Biochemist: What are we starting from?

Structural biologist: An antibody Fv against a DUF3060 domain-containing protein from Mycobacteriaceae. All structures and binding effects here come from prediction, and none from a laboratory measurement.

Biochemist: Here is the target: MNWTTVAGALATCVVTIAVTPAAPPPAAHAKNGDTHVTGQGLEQTLDCNESTLIVNGTSNIVTAKGTCWAVTVMGSSNTVVADTVVNDITVYGWDATVFYKNGDPFIWDRGRELGMVNRIQRVGP

And the starting Fv, numbered sequentially along each chain: VH: QVQLQQSGAELVKPGASVKISCKASGVTFTDYFMNWVKQRPGKGLEWIGQIDPGSGYANYNGKFKGKATLTADKSSSTAYMQLSSLSSEDSAVYFCARQGGDEEYVGMDYWGQGTSVTVSS VL: DIQMTQTTSSLSASLGDRVTISCRASQDINDFLNWYQQKPDGTVKLLIYYASKLQSGVPSRFSGSGSGTDYSLTISNLEQEDIATYFCQQDLRFPLTFGGGTKLEIK

This is the structural model for those sequences.
């Protein structure tokens, strides 16, 4: 369960928010930019290569090898199985599943904050 | 120790509804998703859906949308499943099963004893 | 949906035998395969999760193996209390799905 802070919501595009749900850690940079998977029913295995993996669309399954700087999941019913995630796992969608094996990322389930169900879990060694 | 105690057997008529309870003890109820599983006699197991007791949001197997409704009462640590418009195909044993683990993945690690529902014509 | 197939619906074996139960997924499930035991009285417990991890309290004579689409549960040194039906279940993608079960009897 993510922790929460007592704060109000900002209705602007300002990325630094002093209010409302638990804030994510300070922004950090992926070493190798972004890796995008967007589609419907795709099954992909890829090397994250220290990028931020961004998955959008519906019912995609992504097996991410190597090290992901971060993982961001949008859309619905998407599944990510990641070897290593360094900075964060952030889920905006619903019915998503993110499994990760290594790393100590900050977990931010934005979908659950909106009453949606996602599963974000470590798979132990 | 974790226990899931389900309500007793039901004998119901076609077209009726039934509501099955699953009371959790020995665990913080809102920390774990609760699954519901159907087993017809001599048949395999079918996953009905999963509820987050903290938010009340449920994810359903599309096969059971419109048939099953999952709810949870945090104050009594009890999950519920309502089955509507019952037919003979709904005669089965129904289990609740806790999704194990918090941050660490585990399967469905504790199961209720099952509730038999018999729909007689 | 991911279909799970246990082609052997029943097995008979002797006490002390080594028994292997197979399970096949219709697509790669990345080791997100669990095994459950259902005793004759209907009670269900988790034996193995993530293909090969032994659940707490389960005897070490139970082990899981496999990868991709093909998985197995092995019971070494079969005991009387192992009379049960064994189900595999994939946990990678919703809807969660189970194999048809393999009933184990002691002859």

How does it sit?

Structural biologist: The light chain covers target strand residues Ile61, Thr63, Thr79, Val81 and Phe99, and light-chain Asp91 forms a salt bridge with target Arg119. Heavy-chain CDR-H3 makes backbone hydrogen bonds with target Arg122, while CDR-H2 lies against the target's Gly115 to Val117 loop and Arg112.

Biochemist: Heavy-chain Val106 has no steady contact, and light-chain Asn30 hydrogen-bonds to target Thr63 and touches Val81. Do heavy-chain V106T and light-chain N30F make the binder stick better?

Structural biologist: No, predicted binding is far worse, and the model finds no convincing placement. Phenylalanine cannot make that hydrogen bond, which may matter, though the threonine could also disturb CDR-H3.

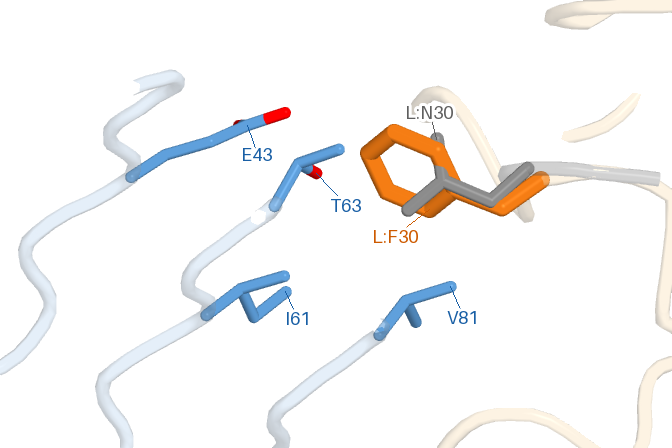
Light-chain N30F near target Thr63 and Val81, with the old side chain gray, the new one orange and target residues blue. The close-ups each come from a single predicted structure, whose polar contacts are dashed; some don't hold up in repeat predictions, and the text doesn't count them.

Biochemist: Light-chain Arg93, in CDR-L3, hydrogen-bonds to the backbone of target Ser59 and rests on Ile61. Say whether light-chain R93L with N30Q hurts or helps.

Structural biologist: It helps in the prediction, and this design becomes the parent. Light-chain Gln30 keeps the asparagine's contacts, Leu93 covers target Ile61 and Thr79, and heavy-chain Tyr57 gains a hydrogen bond to target Asp95. Leucine plausibly suits that largely nonpolar patch, but the two substitutions share the credit.

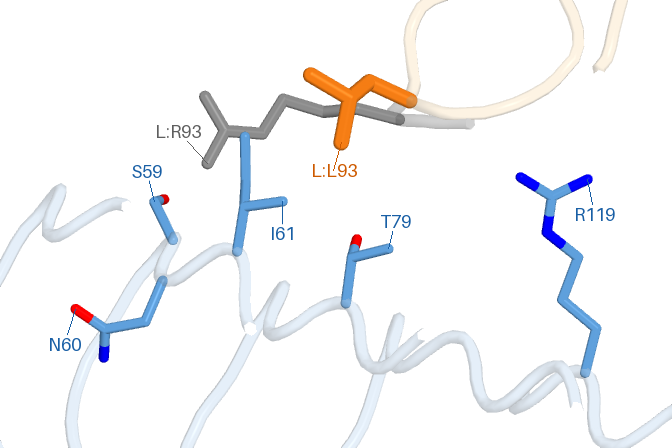
Light-chain R93L beside target Ser59, Ile61 and Thr79.

Biochemist: Heavy-chain Tyr57 also lies along target Gly115, Met116 and Val117. Heavy-chain Tyr105 touches target Phe99 and Gln121 and pairs with Arg122 through the backbone. What's the binding outcome of heavy-chain Y57W and Y105E with light-chain L93S?

Structural biologist: A large predicted reduction, with no reliable pose. Glutamate and serine give up nonpolar surface at separate sites, and tryptophan may crowd the target loop.

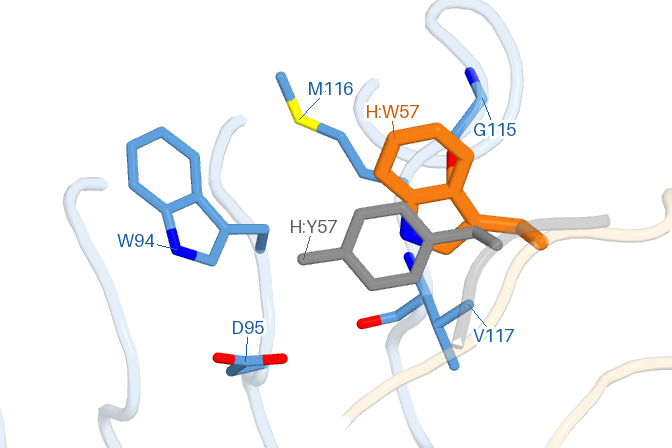
Heavy-chain Y57W near target Asp95, Gly115, Met116 and Val117.

Biochemist: Heavy-chain Asp52, in CDR-H2, forms a salt bridge with target Arg112. Does heavy-chain D52N, with Y57L and Y105V at those same tyrosines, improve binding?

Structural biologist: No, computed binding falls sharply and the docking is uncertain. Asparagine lacks the charge for that salt bridge, a plausible cost, but two aromatic rings disappear as well.

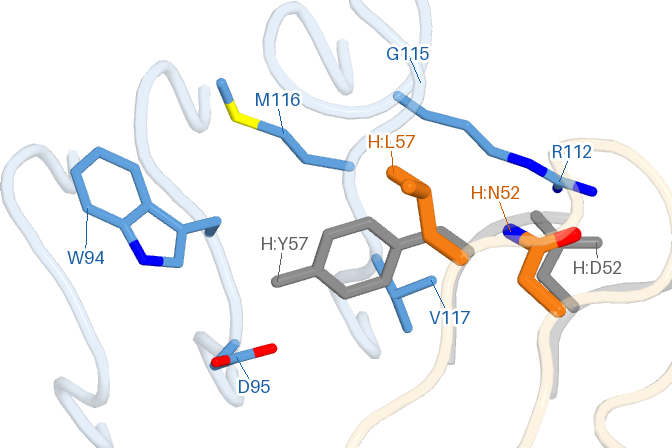
Heavy-chain Y57L and D52N laid onto the parent's pose, near target Asp95, Arg112 and Val117.

Biochemist: Light-chain Gln27 grazes target Glu43 and Ile61, and light-chain Lys53 touches target Gly124. Do light-chain Q27V and K53F hurt or help?

Structural biologist: Neither, by prediction, so the parent stays. Light-chain Val27 has no lasting contact, Phe53 lies against target Gly124 and Pro125, and heavy-chain Asp102 gains a backbone hydrogen bond to target Gln121. These edge positions seem tolerant, unless the effects cancel.

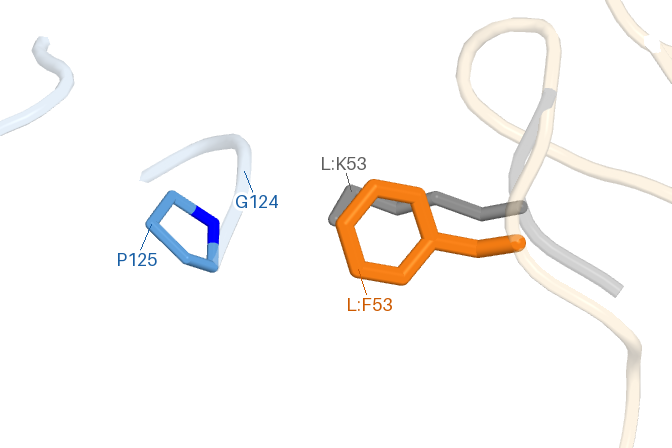
Light-chain K53F beside target Gly124 and Pro125.

Biochemist: What comes of heavy-chain Y57N and Y105A, replacing the rings against the target's Gly115 loop and Phe99?

Structural biologist: No meaningful predicted shift, and the parent stays. Heavy-chain Ala105 only brushes target Gln121, heavy-chain Glu103 loses its backbone bond to target Arg122, and light-chain Lys53 leaves target Gly124. However, heavy-chain Asn57 hydrogen-bonds to the backbone of target Arg112 and Met116, while heavy-chain Ser55 and Asn59 reach target Arg112 and Val117. Gains in CDR-H2 may offset losses in CDR-H3.

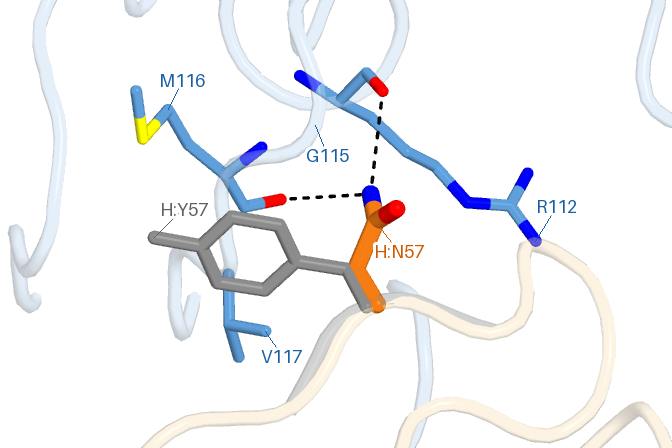
Heavy-chain Y57N near target Arg112, Gly115 and Met116, with the parent laid onto the new pose.

Biochemist: Light-chain Phe32 touches target Val81, Phe99 and Val123, light-chain Tyr50 touches target Val123, and light-chain Leu93 covers target Ile61 and Thr79. Do light-chain F32Y, Y50N and L93F tighten binding?

Structural biologist: No, it is predicted to be much weaker, in a different pose. Light-chain Tyr32 now meets target Tyr92, light-chain Phe93 meets target Ile54 and Thr72, and light-chain Asn50 has no steady partner. Adding polarity over the hydrophobic patch may undermine the original placement.

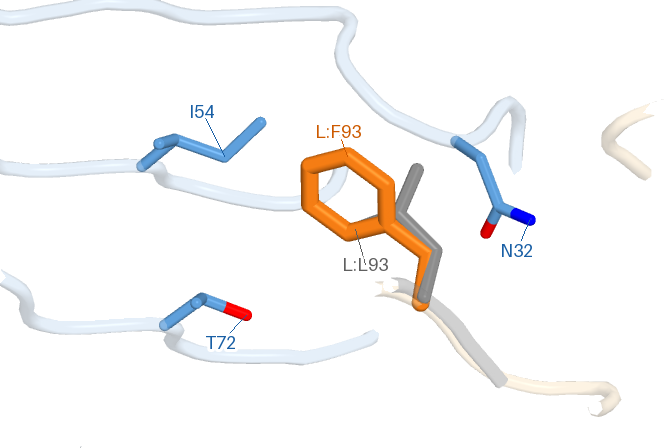
Light-chain L93F near target Ile54 and Thr72, with the parent laid onto the new pose.

Biochemist: Heavy-chain Glu104 leans on target Arg122, next to heavy-chain Tyr105 on target Phe99. Light-chain Leu92 makes a backbone hydrogen bond to target Arg119. Say whether heavy-chain E104G and Y105H with light-chain L92Y hurt or help.

Structural biologist: They hurt badly in the model, which settles on no dependable pose. Glycine might loosen CDR-H3 where its backbone pairs with the target, and the other two add polarity near nonpolar surface.

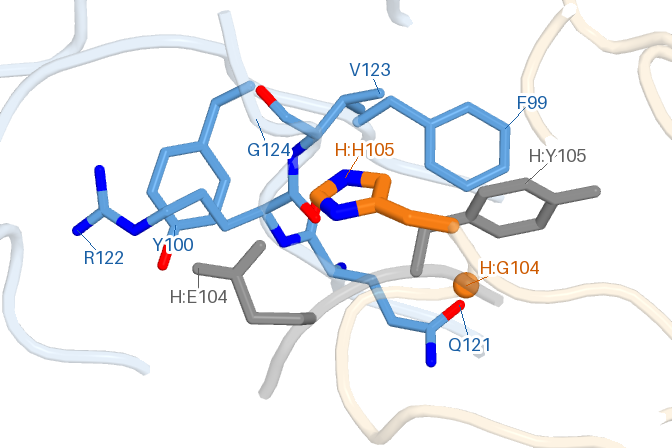
Heavy-chain Y105H and E104G laid onto the parent's pose, near target Phe99, Gln121 and Arg122.

Biochemist: Heavy-chain Asp102 just brushes target Gln121. What's the outcome of heavy-chain D102N and Y105N with light-chain L92S, at the positions facing target Phe99 and Arg119?

Structural biologist: A steep predicted reduction, again without a trustworthy pose. Backbone bonds need no particular side chain, so I suspect that small polar residues in both CDR3 loops leave too little packing around them.

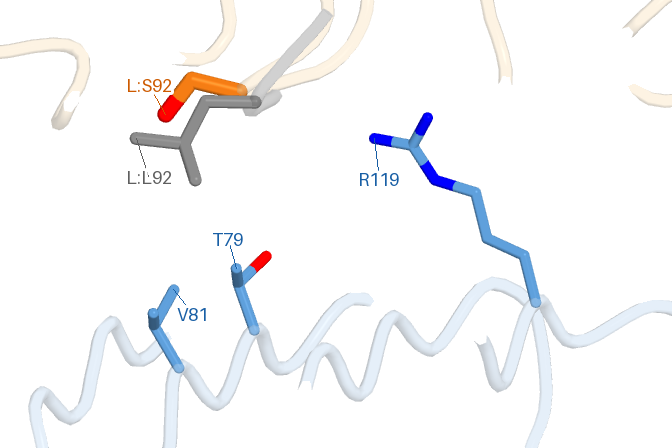
Light-chain L92S laid onto the parent's pose, near target Thr79, Val81 and Arg119.

Biochemist: Does heavy-chain Y105Q, facing target Phe99, with light-chain K53I, facing target Gly124, make it stick better?

Structural biologist: No, modelled binding is worse. Heavy-chain Gln105 keeps the tyrosine's contacts and adds target Val123, and light-chain Ile53 still touches target Gly124, so the contacts don't explain the decline.

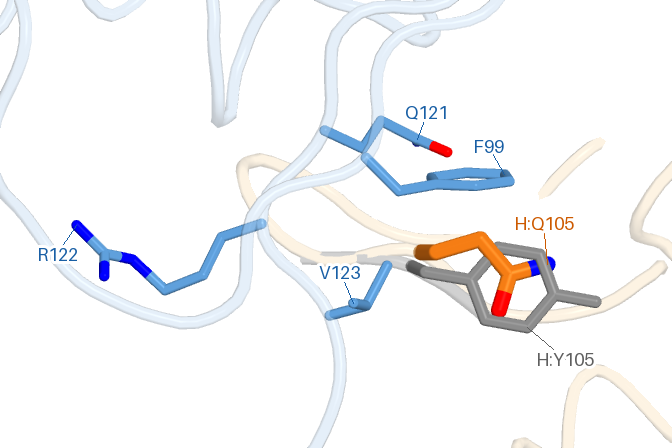
Heavy-chain Y105Q beside target Phe99, Gln121, Arg122 and Val123.

Biochemist: Heavy-chain Gly101 grazes target Gln121, light-chain Gln30 hydrogen-bonds to target Thr63, and light-chain Leu93 spans target Ile61 and Thr79. Do heavy-chain G101I with light-chain Q30F and L93R hurt or help?

Structural biologist: They hurt predicted binding greatly. Light-chain Phe30 touches target Thr63 without a hydrogen bond, and light-chain Arg93 keeps only target Ile61. Heavy-chain Ile101 reaches target Arg112 and heavy-chain Gly100 gains a backbone bond to target Gln121, but heavy-chain Tyr57 loses target Asp95. Both designs with light-chain Phe30 fare poorly, hinting that the position prefers an amide.

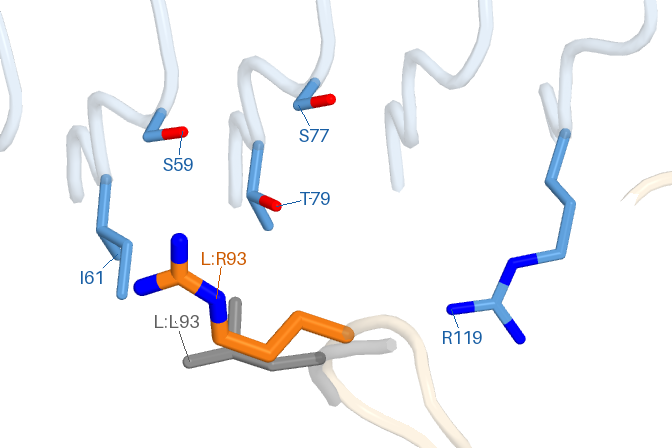
Light-chain L93R near target Ser59, Ile61 and Thr79.

Biochemist: Heavy-chain Glu103 and Tyr105 both pair with the backbone of target Arg122. What's the outcome of heavy-chain E103D with Y105Q?

Structural biologist: A large computed reduction. Heavy-chain Gln105 preserves the tyrosine's contacts, but Asp103 loses its backbone bond, and light-chain Asp91 loses its salt bridge with target Arg119. Those losses may explain why this fares worse than the other Y105Q design.

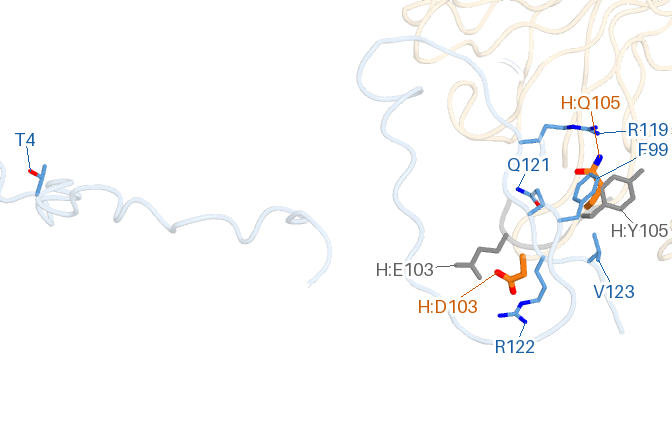
Heavy-chain Y105Q and E103D near target Phe99, Arg119, Gln121 and Arg122.

Biochemist: Heavy-chain Phe33 and Tyr57 both touch target Val117, and light-chain Phe32 sits among target Val81, Phe99 and Val123. Do heavy-chain F33E and Y57S with light-chain F32Y improve binding?

Structural biologist: No, the prediction is far worse, with no secure placement. All three add polarity against hydrophobic residues, which probably makes burial costly.

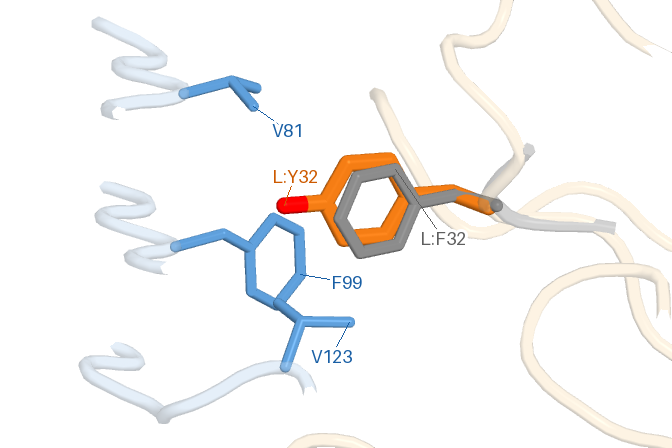
Light-chain F32Y laid onto the parent's pose, near target Val81, Phe99 and Val123.

Biochemist: Light-chain Phe94 rests against target Arg119. Say whether light-chain F94D hurts or helps, together with light-chain F32M over target Phe99 and heavy-chain E103W at target Arg122.

Structural biologist: The set hurts severely in the model, leaving the pose unresolved. Aspartate might seem a natural partner for arginine, but a ring covering its flat face may matter more. The other substitutions could equally be responsible.

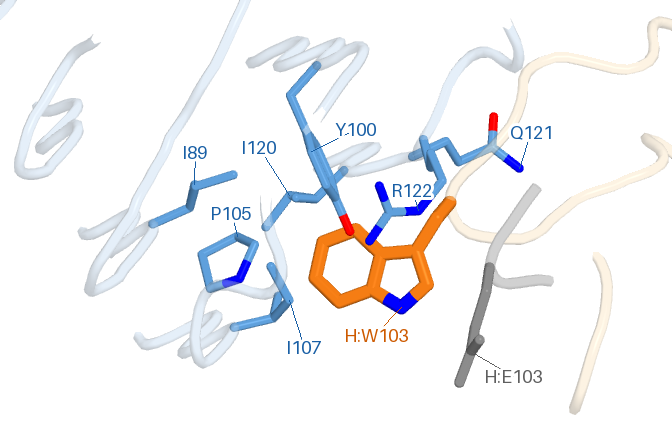
Heavy-chain E103W laid onto the parent's pose, near target Ile120, Gln121 and Arg122.

Biochemist: What about heavy-chain Y105F and light-chain F94W, changing the rings at target Phe99 and Arg119?

Structural biologist: A predicted improvement, and this becomes the parent. Heavy-chain Phe105 keeps the tyrosine's contacts and adds target Val123, while light-chain Trp94 spreads across target Asp95, Val117, Asn118 and Arg119. The pose shifts: heavy-chain Asn59 reaches target Val117, and heavy-chain Tyr57 lets go of target Asp95, Met116 and Val117. The indole's broader coverage is a likely contributor, though neither substitution is isolated.

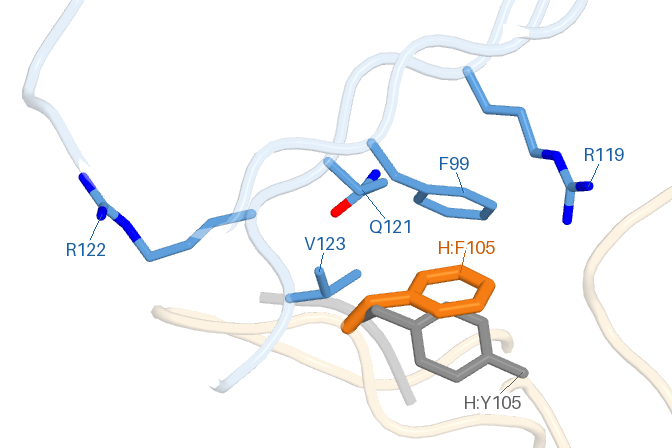
Heavy-chain Y105F beside target Phe99, Gln121, Arg122 and Val123.

Biochemist: Heavy-chain Glu103 now only skims target Arg122. Does heavy-chain E103P, with light-chain W94Y replacing that indole, make it stick better?

Structural biologist: No, expected binding is worse. Heavy-chain Pro103 still skims target Arg122, but light-chain Tyr94 retains only target Arg119. That supports the value of the larger ring, although proline may also strain CDR-H3.

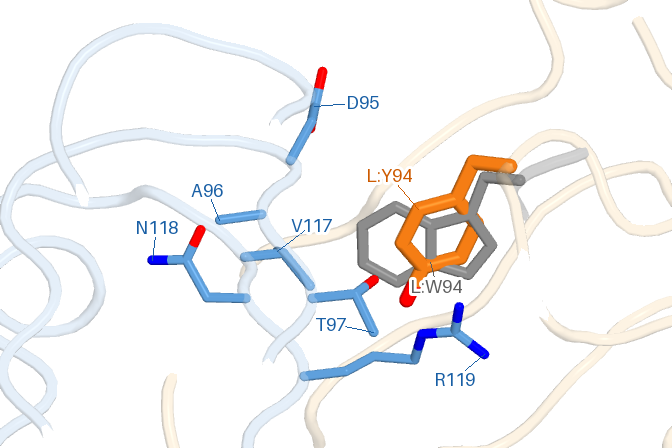
Light-chain W94Y near target Asp95, Val117, Asn118 and Arg119.

Biochemist: Heavy-chain Thr30 has no steady contact, heavy-chain Tyr57 touches target Gly115, and light-chain Leu92 bonds through its backbone to target Arg119. Do heavy-chain T30S and Y57F with light-chain L92F hurt or help?

Structural biologist: They help predicted binding and are carried forward. Light-chain Phe92 keeps the backbone bond and adds packing against target Ile61 and Thr79, the likeliest source of the gain. Heavy-chain Ser30 and Phe57 leave their contacts unchanged, and light-chain Lys53 slips off target Gly124.

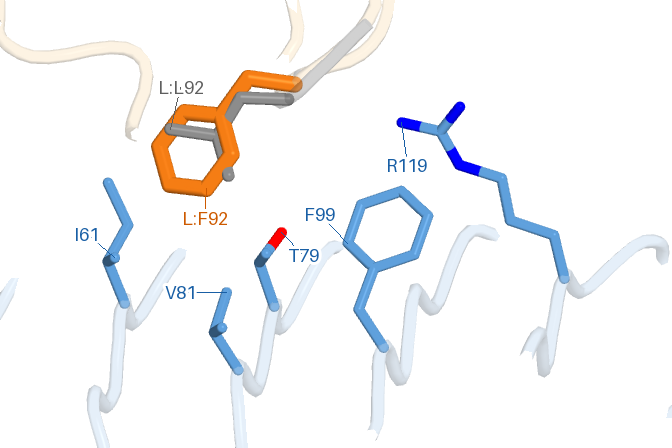
Light-chain L92F near target Ile61, Thr79 and Arg119.

Biochemist: Which design is best overall?

Structural biologist: That last one, predicted to bind far better than the start, with a confidently modelled interface. It carries heavy-chain T30S, Y57F and Y105F, and light-chain N30Q, L92F, R93L and F94W.

Its sequence is: VH: QVQLQQSGAELVKPGASVKISCKASGVTFSDYFMNWVKQRPGKGLEWIGQIDPGSGFANYNGKFKGKATLTADKSSSTAYMQLSSLSSEDSAVYFCARQGGDEEFVGMDYWGQGTSVTVSS VL: DIQMTQTTSSLSASLGDRVTISCRASQDIQDFLNWYQQKPDGTVKLLIYYASKLQSGVPSRFSGSGSGTDYSLTISNLEQEDIATYFCQQDFLWPLTFGGGTKLEIK

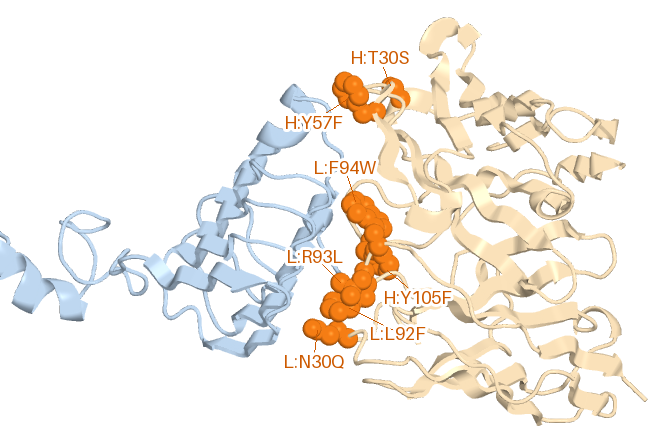
The final complex, with the target pale blue, the binder pale orange and side chains differing from the start as orange spheres.

Biochemist: So what does this target want?

Structural biologist: The predictions favor hydrophobic cover over its strands: light-chain Phe92 and Leu93 on target Ile61 and Thr79, and light-chain Phe32 and heavy-chain Phe105 on target Phe99 and Val123, with light-chain Tyr50 alongside. Around target Val117, they favor light-chain Trp94 and heavy-chain Phe33.

They also favor keeping the polar anchors: light-chain Asp91 with target Arg119, heavy-chain Asp52 with target Arg112, an amide at light-chain 30 for target Thr63, and heavy-chain 105's backbone pairing with target Arg122. Heavy-chain 57 can be phenylalanine, tyrosine or, in one design, asparagine.

They generally disfavor polar or charged replacements over the hydrophobic patches, including tyrosine at light-chain 32 or 92, as well as phenylalanine at light-chain 30 and changes to heavy-chain Glu103. Since substitutions always come in groups here, each single-position preference remains an inference.